The target was large ribosomal subunit protein uL22 from Candidatus Portiera aleyrodidarum, and the binder was a nanobody (VHH). The site was a helical surface on which lysines surrounded a patch of aliphatic and aromatic side chains. All structures and binding outcomes described here were computed from modelled interfaces rather than measured.

Target sequence: MEVIAKLCGVRLSAQKARLVANQIRGKSVYKALEILKFSSKKAAYIIKKTLKSVISNAKNKGMKIEKLIIYRIWVNEGKSFKRILPRAKGRMDRILKRTCHINIIGK

Starting nanobody: QVQLQESGGGLVQAGGSLRLSCAASGSLTNIDFEGWYRQAPGKQRELVAAIINRDVTMYANSVKGRFTISRDNAANTVYLQMNSLKPEDTAVYYCNVEGQYGGEPINDYWGQGTQVTVSS

Here is the predicted structure of the unmutated complex.
């Protein structure tokens, strides 16, 4: 029996999210929460939110939380937005606002 | 400001019981994590018990069956009932809540800790 949660369109680059996702793949949700709690990375907070949703969904399906593991976690690249910021003396800065989609399957 | 105040710690003989309380001095909303951590001397702080999304309870394997986390919504207080205490449970216990105070972003709130000492 599997359970899924997704968080789409988050303002976070897929590469940064994958670094944190790699730290928790295959671990129990208990161990993953510990890893994410003490991580200072922005991605950890966002992935932790998605993981909490997996845990709640698992309870709603009657799954045993103490046996729940992160079976799959993957990050899809989302839409990127280009922004141009005017700067002094006619200069223009280009900024790219990356997004991603976070997917977690617990089993 | 939000202050989390732990109480109920102390010295107890092995096999004994203690009940820890964690009261918030302000109203937190959108709470999605409430938990107890502990830190023994020379060790890292570890999760002991948690309530996830005000719904799912989780426990460390070392305390499962002996500790019970609960919440009193009217009193805005989180409890940790600790039974069958062992010397290995000796640590400073910290209350932790992830939630929102006033109009501020969701944040991570910690108490100052309460000492639990279990003598053999």
């Amino acid at each position: 029996m599997e359970v899924i949660a997704k968080l789409c369109g988050v303002r976070l680059s897929a590469q940064k999210a994958r670094l944190v996702a790699n730290q928790i793949r295959g671990k129990s949700v208990y161990k993953a929460l510990e890893i994410l709690k003490f991580s200072s990375k922005k991605a950890a907070y966002i992935i932790k939110k998605t993981l909490k949703s997996v845990i709640s969904n698992a309870k709603n399906k009657g799954m045993k939380i103490e046996k729940l593991i992160i079976y799959r976690i993957w990050v899809n690249e989302g839409k990127s937005f280009k922004r141009i910021l005017p700067r002094a003396k006619g200069r223009m800065d280009r900024i790219l606002k990356r997004t991603c989609h976070i997917n977690i399957i617990g089993k | 400001q939000v202050q989390l105040q732990e109480s109920g710690g102390g010295l107890v003989q092995a096999g004994g019981s203690l009940r820890l309380s964690c009261a918030a001095s302000g109203s937190l909303t959108n709470i999605d994590f409430e938990g107890w951590y502990r830190q023994a001397p020379g060790k890292q702080r570890e999760l002991v018990a948690a309530i996830i999304n005000r719904d799912v309870t989780m426990y460390a394997n070392s305390v499962k069956g002996r500790f019970t986390i609960s919440r009193d919504n009217a009193a805005n207080t989180v409890y940790l009932q600790m039974n069958s205490l062992k010397p290995e449970d000796t640590a400073v216990y910290y209350c932790n809540v992830e939630g929102q105070y006033g109009g501020e972003p969701i944040n991570d709130y910690w108490g100052q800790g309460t000492q639990v000492t279990v003598s053999s």

Residues were numbered sequentially along each chain, not by an antibody scheme. In the starting model, the binder's CDR2 lay along target Ile55, Ser56, Lys59 and Ile65, while its framework covered target Tyr30, Glu34, Lys37 and Phe38. CDR1 met target Lys52, and CDR3 reached target Lys37, Lys48 and Lys52. Each design was built on and compared with the best one so far, called the baseline.

After Met58Phe in CDR2, the binder was predicted to bind more loosely. The flexible methionine had rested against target Val29, Tyr30, Leu33 and Ile65, whereas phenylalanine reached only Tyr30. Binder Leu47 also lost its hold on target Tyr30, although binder Lys64 gained a salt bridge to target Glu66. The rigid ring probably fitted this hydrophobic patch poorly, and the edit was dropped.

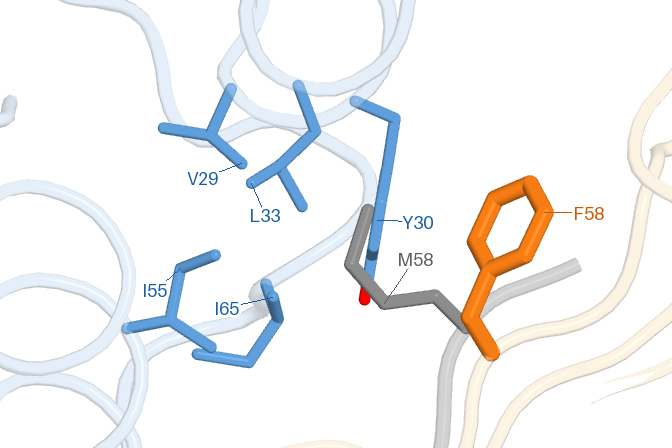
Met58Phe near target Val29, Tyr30, Leu33, Ile55 and Ile65, with the old side chain in gray, the new one in orange and target residues in blue. Throughout, dashed lines are the polar contacts of just the one model drawn; only those that persist from model to model count as bonds in the text.

The Asn96Tyr design, edited in CDR3, was predicted to be inferior to the baseline. Tyrosine kept the hydrogen bond to target Lys37 and also lay against that side chain, while binder Phe33 gained contact with target Leu33. However, binder Glu98 lost its salt bridge to target Lys37, and binder Met58 left target Ile65. The larger residue may have disturbed the polar network around the lysine.

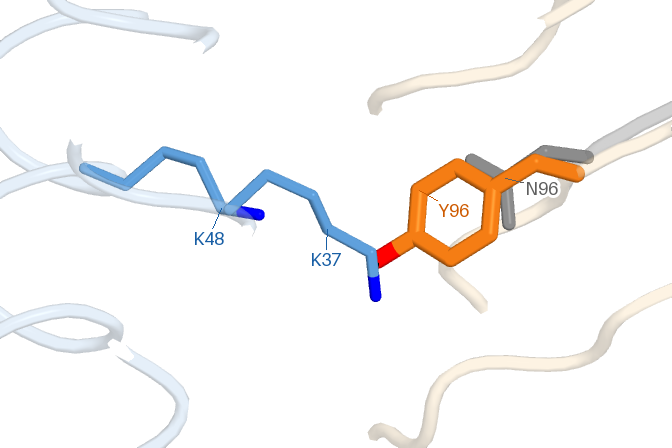
Asn96Tyr beside target Lys37 and Lys48.

Bearing Asn53Asp in CDR2, the binder was expected to bind much less strongly. Asparagine had hydrogen-bonded to target Ser56 and to the backbone of target Lys52. Aspartate kept only the bond to the serine, and binder Val56 lost contact with target Ile65. An amide can donate a hydrogen bond to a backbone carbonyl and a carboxylate cannot, which plausibly explained the loss.

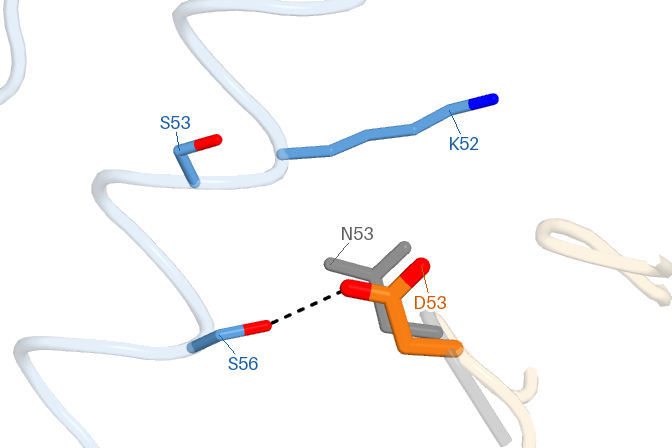
Asn53Asp with target Lys52, Ser53 and Ser56.

There was reason to expect that Val56Tyr, also in CDR2, made binding far weaker. Valine had nestled among target Ile55, Lys59 and Ile65. With tyrosine, the complex could not be modelled reliably, so no new contacts could be assigned. The ring was probably too large for the space.

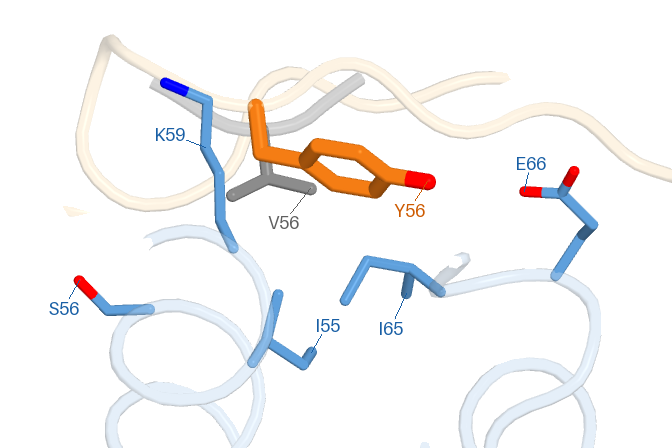
Val56Tyr with target Ile55, Ser56, Lys59, Ile65 and Glu66.

The predicted effect of Asp32Arg in CDR1 was detrimental. Aspartate had lain against target Lys52 and formed a salt bridge with it. After the charge reversal, the binder adopted another pose, in which arginine hydrogen-bonded to the backbone of target Gly26. Replacing attraction to the lysine with repulsion may have undermined the original arrangement.

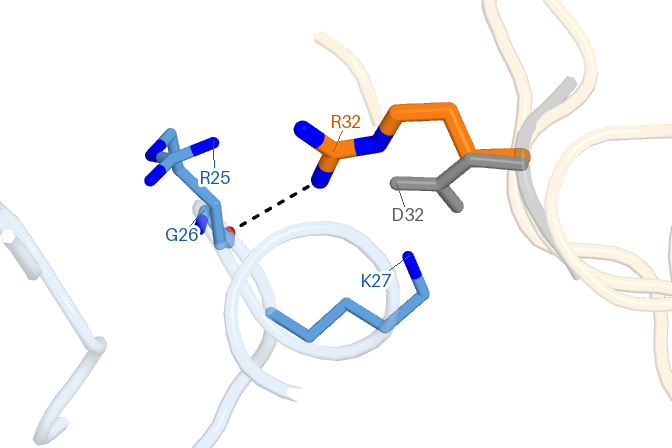
Asp32Arg near target Arg25, Gly26 and Lys27, with the old binder laid onto the new pose.

After Asn96Val, the binder was expected to hold the target more loosely. Valine is close to asparagine in size but has no polar side-chain group, and the hydrogen bond to target Lys37 gave way to a glancing contact. This suggested that a compact residue was not enough without a polar partner for the lysine.

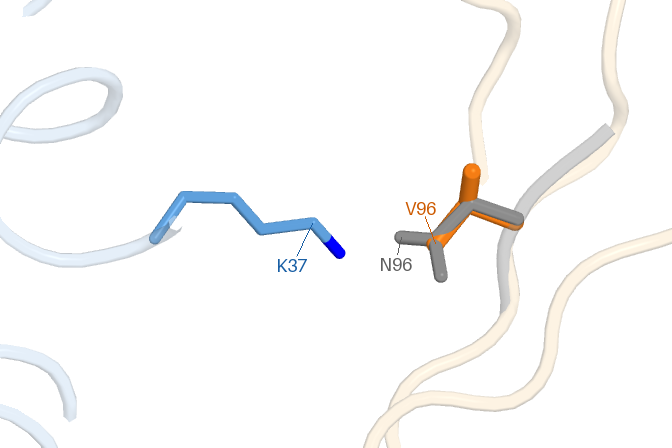
Asn96Val beside target Lys37.

The Phe33Trp design, edited in CDR1, was indistinguishable from the baseline in predicted binding. Tryptophan retained phenylalanine's contact with target Lys52 and extended to target Leu33, and binder Lys64 formed a salt bridge with target Glu66. These additions brought no evident benefit, so the edit was not kept.

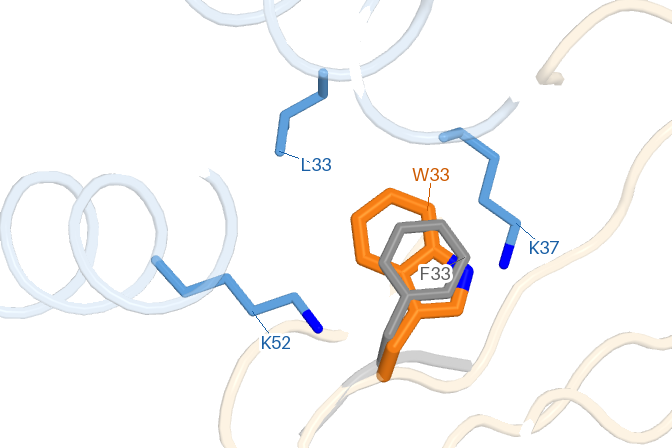
Phe33Trp with target Leu33, Lys37 and Lys52.

Bearing Val56Lys, the binder was predicted to bind far less strongly. As with tyrosine, no dependable arrangement of the complex emerged. A long, positively charged side chain presumably suited neither the hydrophobic surface of target Ile55 and Ile65 nor the like charge of target Lys59.

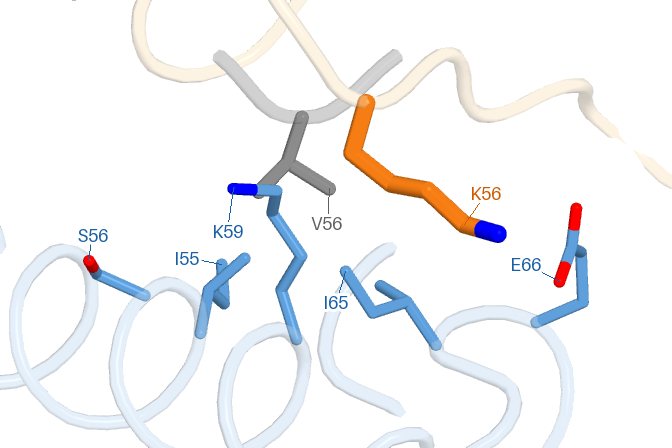
Val56Lys with target Ile55, Ser56, Lys59, Ile65 and Glu66.

There was reason to expect that Asn96Trp made binding much weaker. Tryptophan lay against target Lys37 without hydrogen-bonding to it, and a new contact between binder Phe33 and target Leu33 did not compensate. Tyrosine had added bulk and valine had removed the hydrogen bond; tryptophan did both, which may explain why it fared worst.

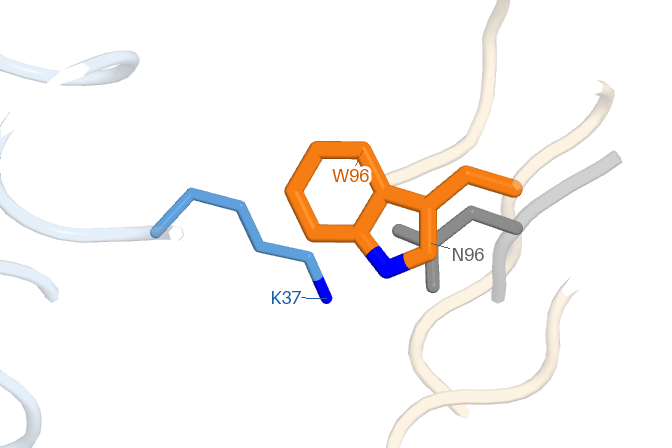
Asn96Trp beside target Lys37.

The computed effect of Glu104Arg in CDR3 was favorable, and this design became the baseline. Neither glutamate nor arginine made lasting contact with the target, so the contacts did not explain the gain. An indirect effect on the loop's conformation was possible but unproven.

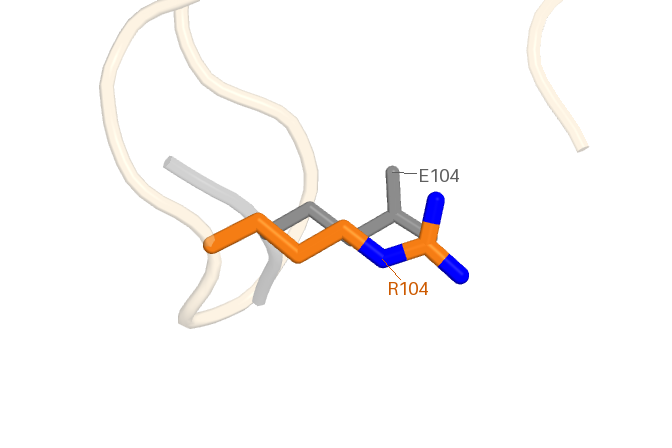
Glu104Arg, with no target residue close enough to be drawn.

After Val56Ile, the binder was predicted to bind more loosely than the new baseline. Isoleucine met the same target residues as valine, Ile55, Lys59 and Ile65, but neighboring binder Asp55 lost its backbone hydrogen bond to target Lys59. Even one extra methylene group may have nudged the loop out of place, consistent with the poor results for larger residues here.

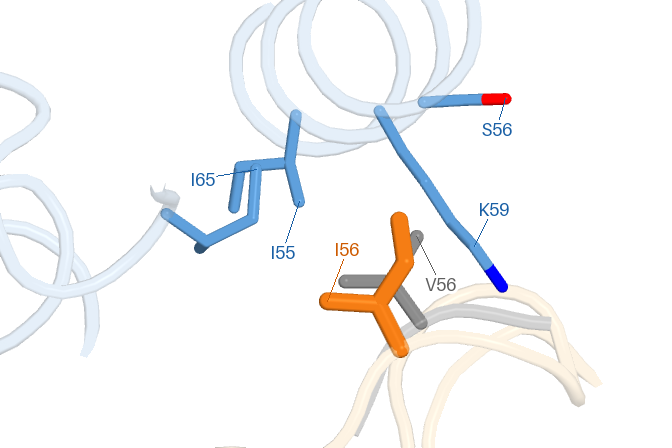
Val56Ile with target Ile55, Ser56, Lys59 and Ile65.

The Phe33Glu design was predicted to be superior to the baseline. Glutamate preserved the side-chain contact with target Lys52 and added a salt bridge to it. A lysine offers both a hydrocarbon stem and a charged tip, and glutamate could apparently use both, whereas the aromatic residues had only rested against it. The edit was carried forward with Glu104Arg.

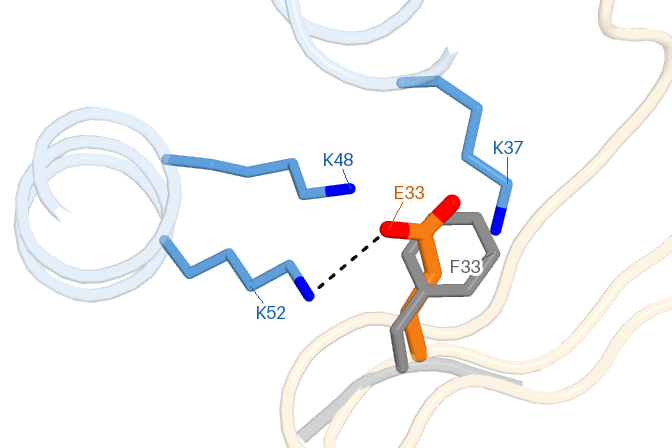
Phe33Glu with target Lys37, Lys48 and Lys52.

Bearing Tyr101Ile in CDR3, the binder was expected to bind with essentially unchanged strength. Neither side chain engaged the target persistently, which fitted a position contributing little to the interface. Tyrosine was retained.

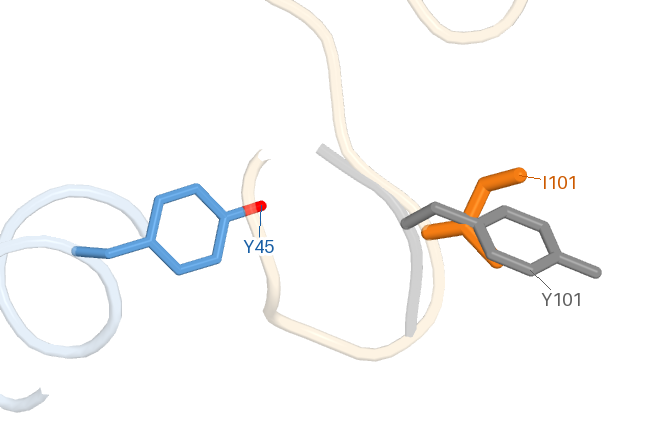
Tyr101Ile near target Tyr45.

There was reason to expect that Glu33Trp made binding weaker. Tryptophan again touched target Leu33 and Lys52, but the salt bridge to the lysine was gone. In the binder's framework, Arg45 lost contact with target Phe38 and Leu47 with target Tyr30, although Tyr59 gained a backbone hydrogen bond to that tyrosine. Tryptophan had matched phenylalanine yet fell short of glutamate, suggesting that charge mattered more here than hydrophobic area.

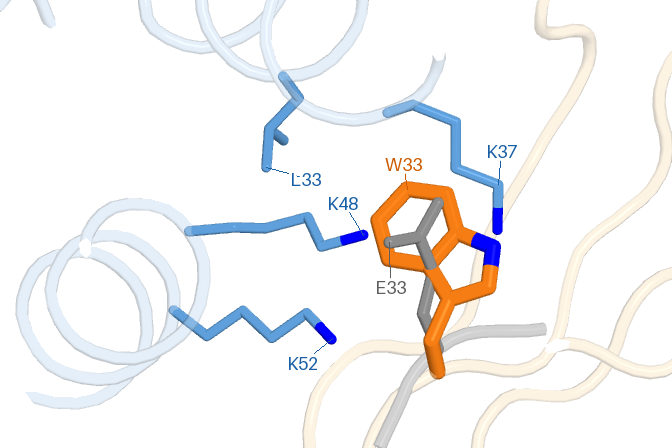
Glu33Trp with target Leu33, Lys37, Lys48 and Lys52.

The predicted effect of Ile52Phe in CDR2 was strongly detrimental. Isoleucine had lain against target Lys52 and Ile55, and phenylalanine exchanged the Ile55 contact for one with target Leu33. Adjacent binder Asn53 lost its hydrogen bonds to target Ser56 and the Lys52 backbone, and binder Met58 left target Ile65. The ring probably pushed CDR2 out of register with the helix, disrupting the same asparagine whose replacement had been so costly.

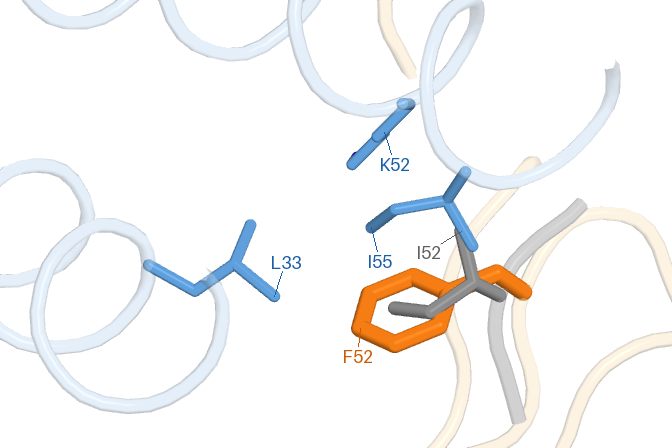
Ile52Phe with target Leu33, Lys52 and Ile55.

After Ile106Lys in CDR3, the binder was expected to bind as before. Isoleucine had rested against target Tyr45 in the baseline, while lysine only brushed it, and binder Glu33 gained a salt bridge to target Lys37. Either the changes offset each other or the tyrosine contact was worth little. The edit was not adopted.

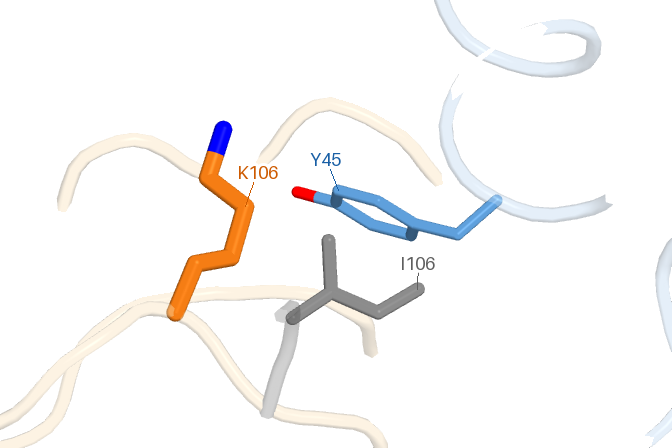
Ile106Lys near target Tyr45, with the old binder laid onto the new pose.

The Met58Ile design was superior to the baseline in predicted binding and replaced it. Isoleucine kept the contacts with target Tyr30 and Ile65 and gave up those with Val29 and Leu33, while binder Ile52 now reached target Leu33. The compact, branched side chain may have let CDR2 settle more snugly into the patch. Unlike phenylalanine, it stayed in touch with target Ile65 and left binder Leu47's contacts intact.

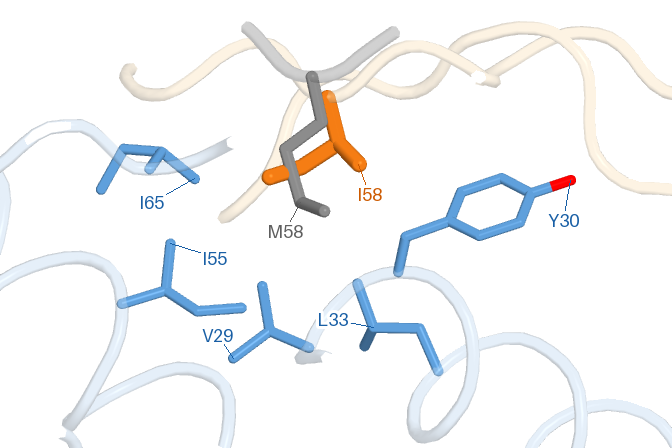
Met58Ile with target Val29, Tyr30, Leu33, Ile55 and Ile65.

Bearing Asp55Glu in CDR2, the binder was predicted to bind about as strongly as the baseline. Aspartate had lain against target Lys59, with a salt bridge and a backbone hydrogen bond to it. The longer glutamate only grazed target Ser56, Lys59 and Asn60. The contacts did not explain why this loss was tolerated, and aspartate was kept.

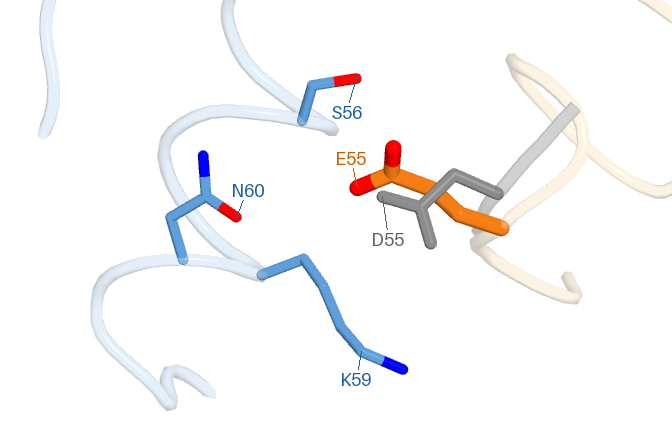
Asp55Glu with target Ser56, Lys59 and Asn60.

There was reason to expect that Ile106Leu made binding neither stronger nor weaker. Leucine sat against target Tyr45 as isoleucine had. Together with the lysine result, this suggested a permissive position, and the baseline was left unchanged.

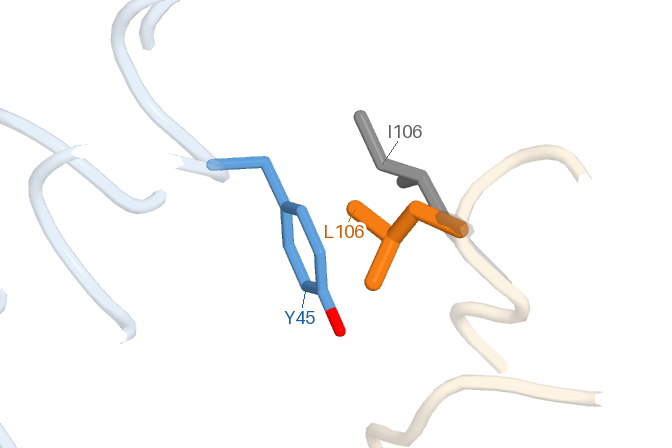
Ile106Leu beside target Tyr45.

The best design overall carried Phe33Glu/Met58Ile/Glu104Arg. It was predicted to bind far better than the starting nanobody, and its interface was modelled with confidence. In that model, binder Glu33 formed salt bridges with target Lys48 as well as Lys52.

Final nanobody: QVQLQESGGGLVQAGGSLRLSCAASGSLTNIDEEGWYRQAPGKQRELVAAIINRDVTIYANSVKGRFTISRDNAANTVYLQMNSLKPEDTAVYYCNVEGQYGGRPINDYWGQGTQVTVSS

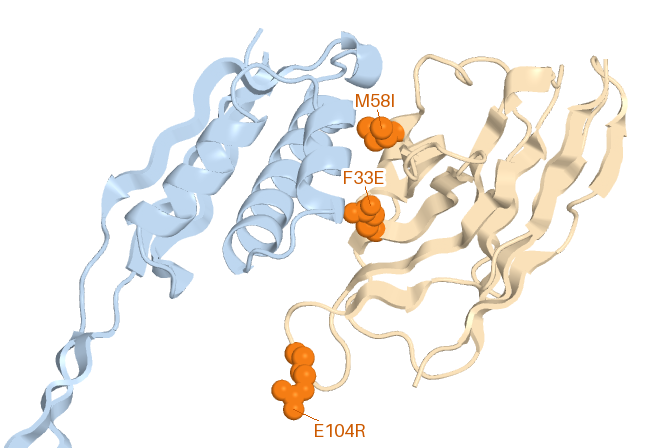
The whole final complex, with the target in pale blue, the binder in pale orange and the side chains that differ from the start as orange spheres.

Overall, the predictions favored acidic and small polar side chains facing target Lys37, Lys48 and Lys52. Binder Asp32 and Glu33 served this role, together with Asn96, which outperformed larger and nonpolar replacements. Binder Glu98 and Asp108 added salt bridges to these lysines, and framework Tyr37, Leu47 and Trp110 covered target Tyr30, Lys37 and Phe38, but none of these binder residues was varied. Negative charge was not favored everywhere: position 53 called for asparagine's amide, and arginine was preferred to glutamate at position 104 for reasons that remained unclear.

Against the hydrophobic patch of target Tyr30, Leu33, Ile55 and Ile65, the predictions favored compact aliphatic residues in CDR2, namely Ile52, Val56 and Ile58. Binder positions 55, 101 and 106 tolerated the replacements tried. The changes to avoid, on this computed evidence, were aromatic rings at positions 52, 56, 58 and 96, anything larger than valine at 56, positive charge at 32, and any edit that disrupted the hydrogen bonds of binder Asn53.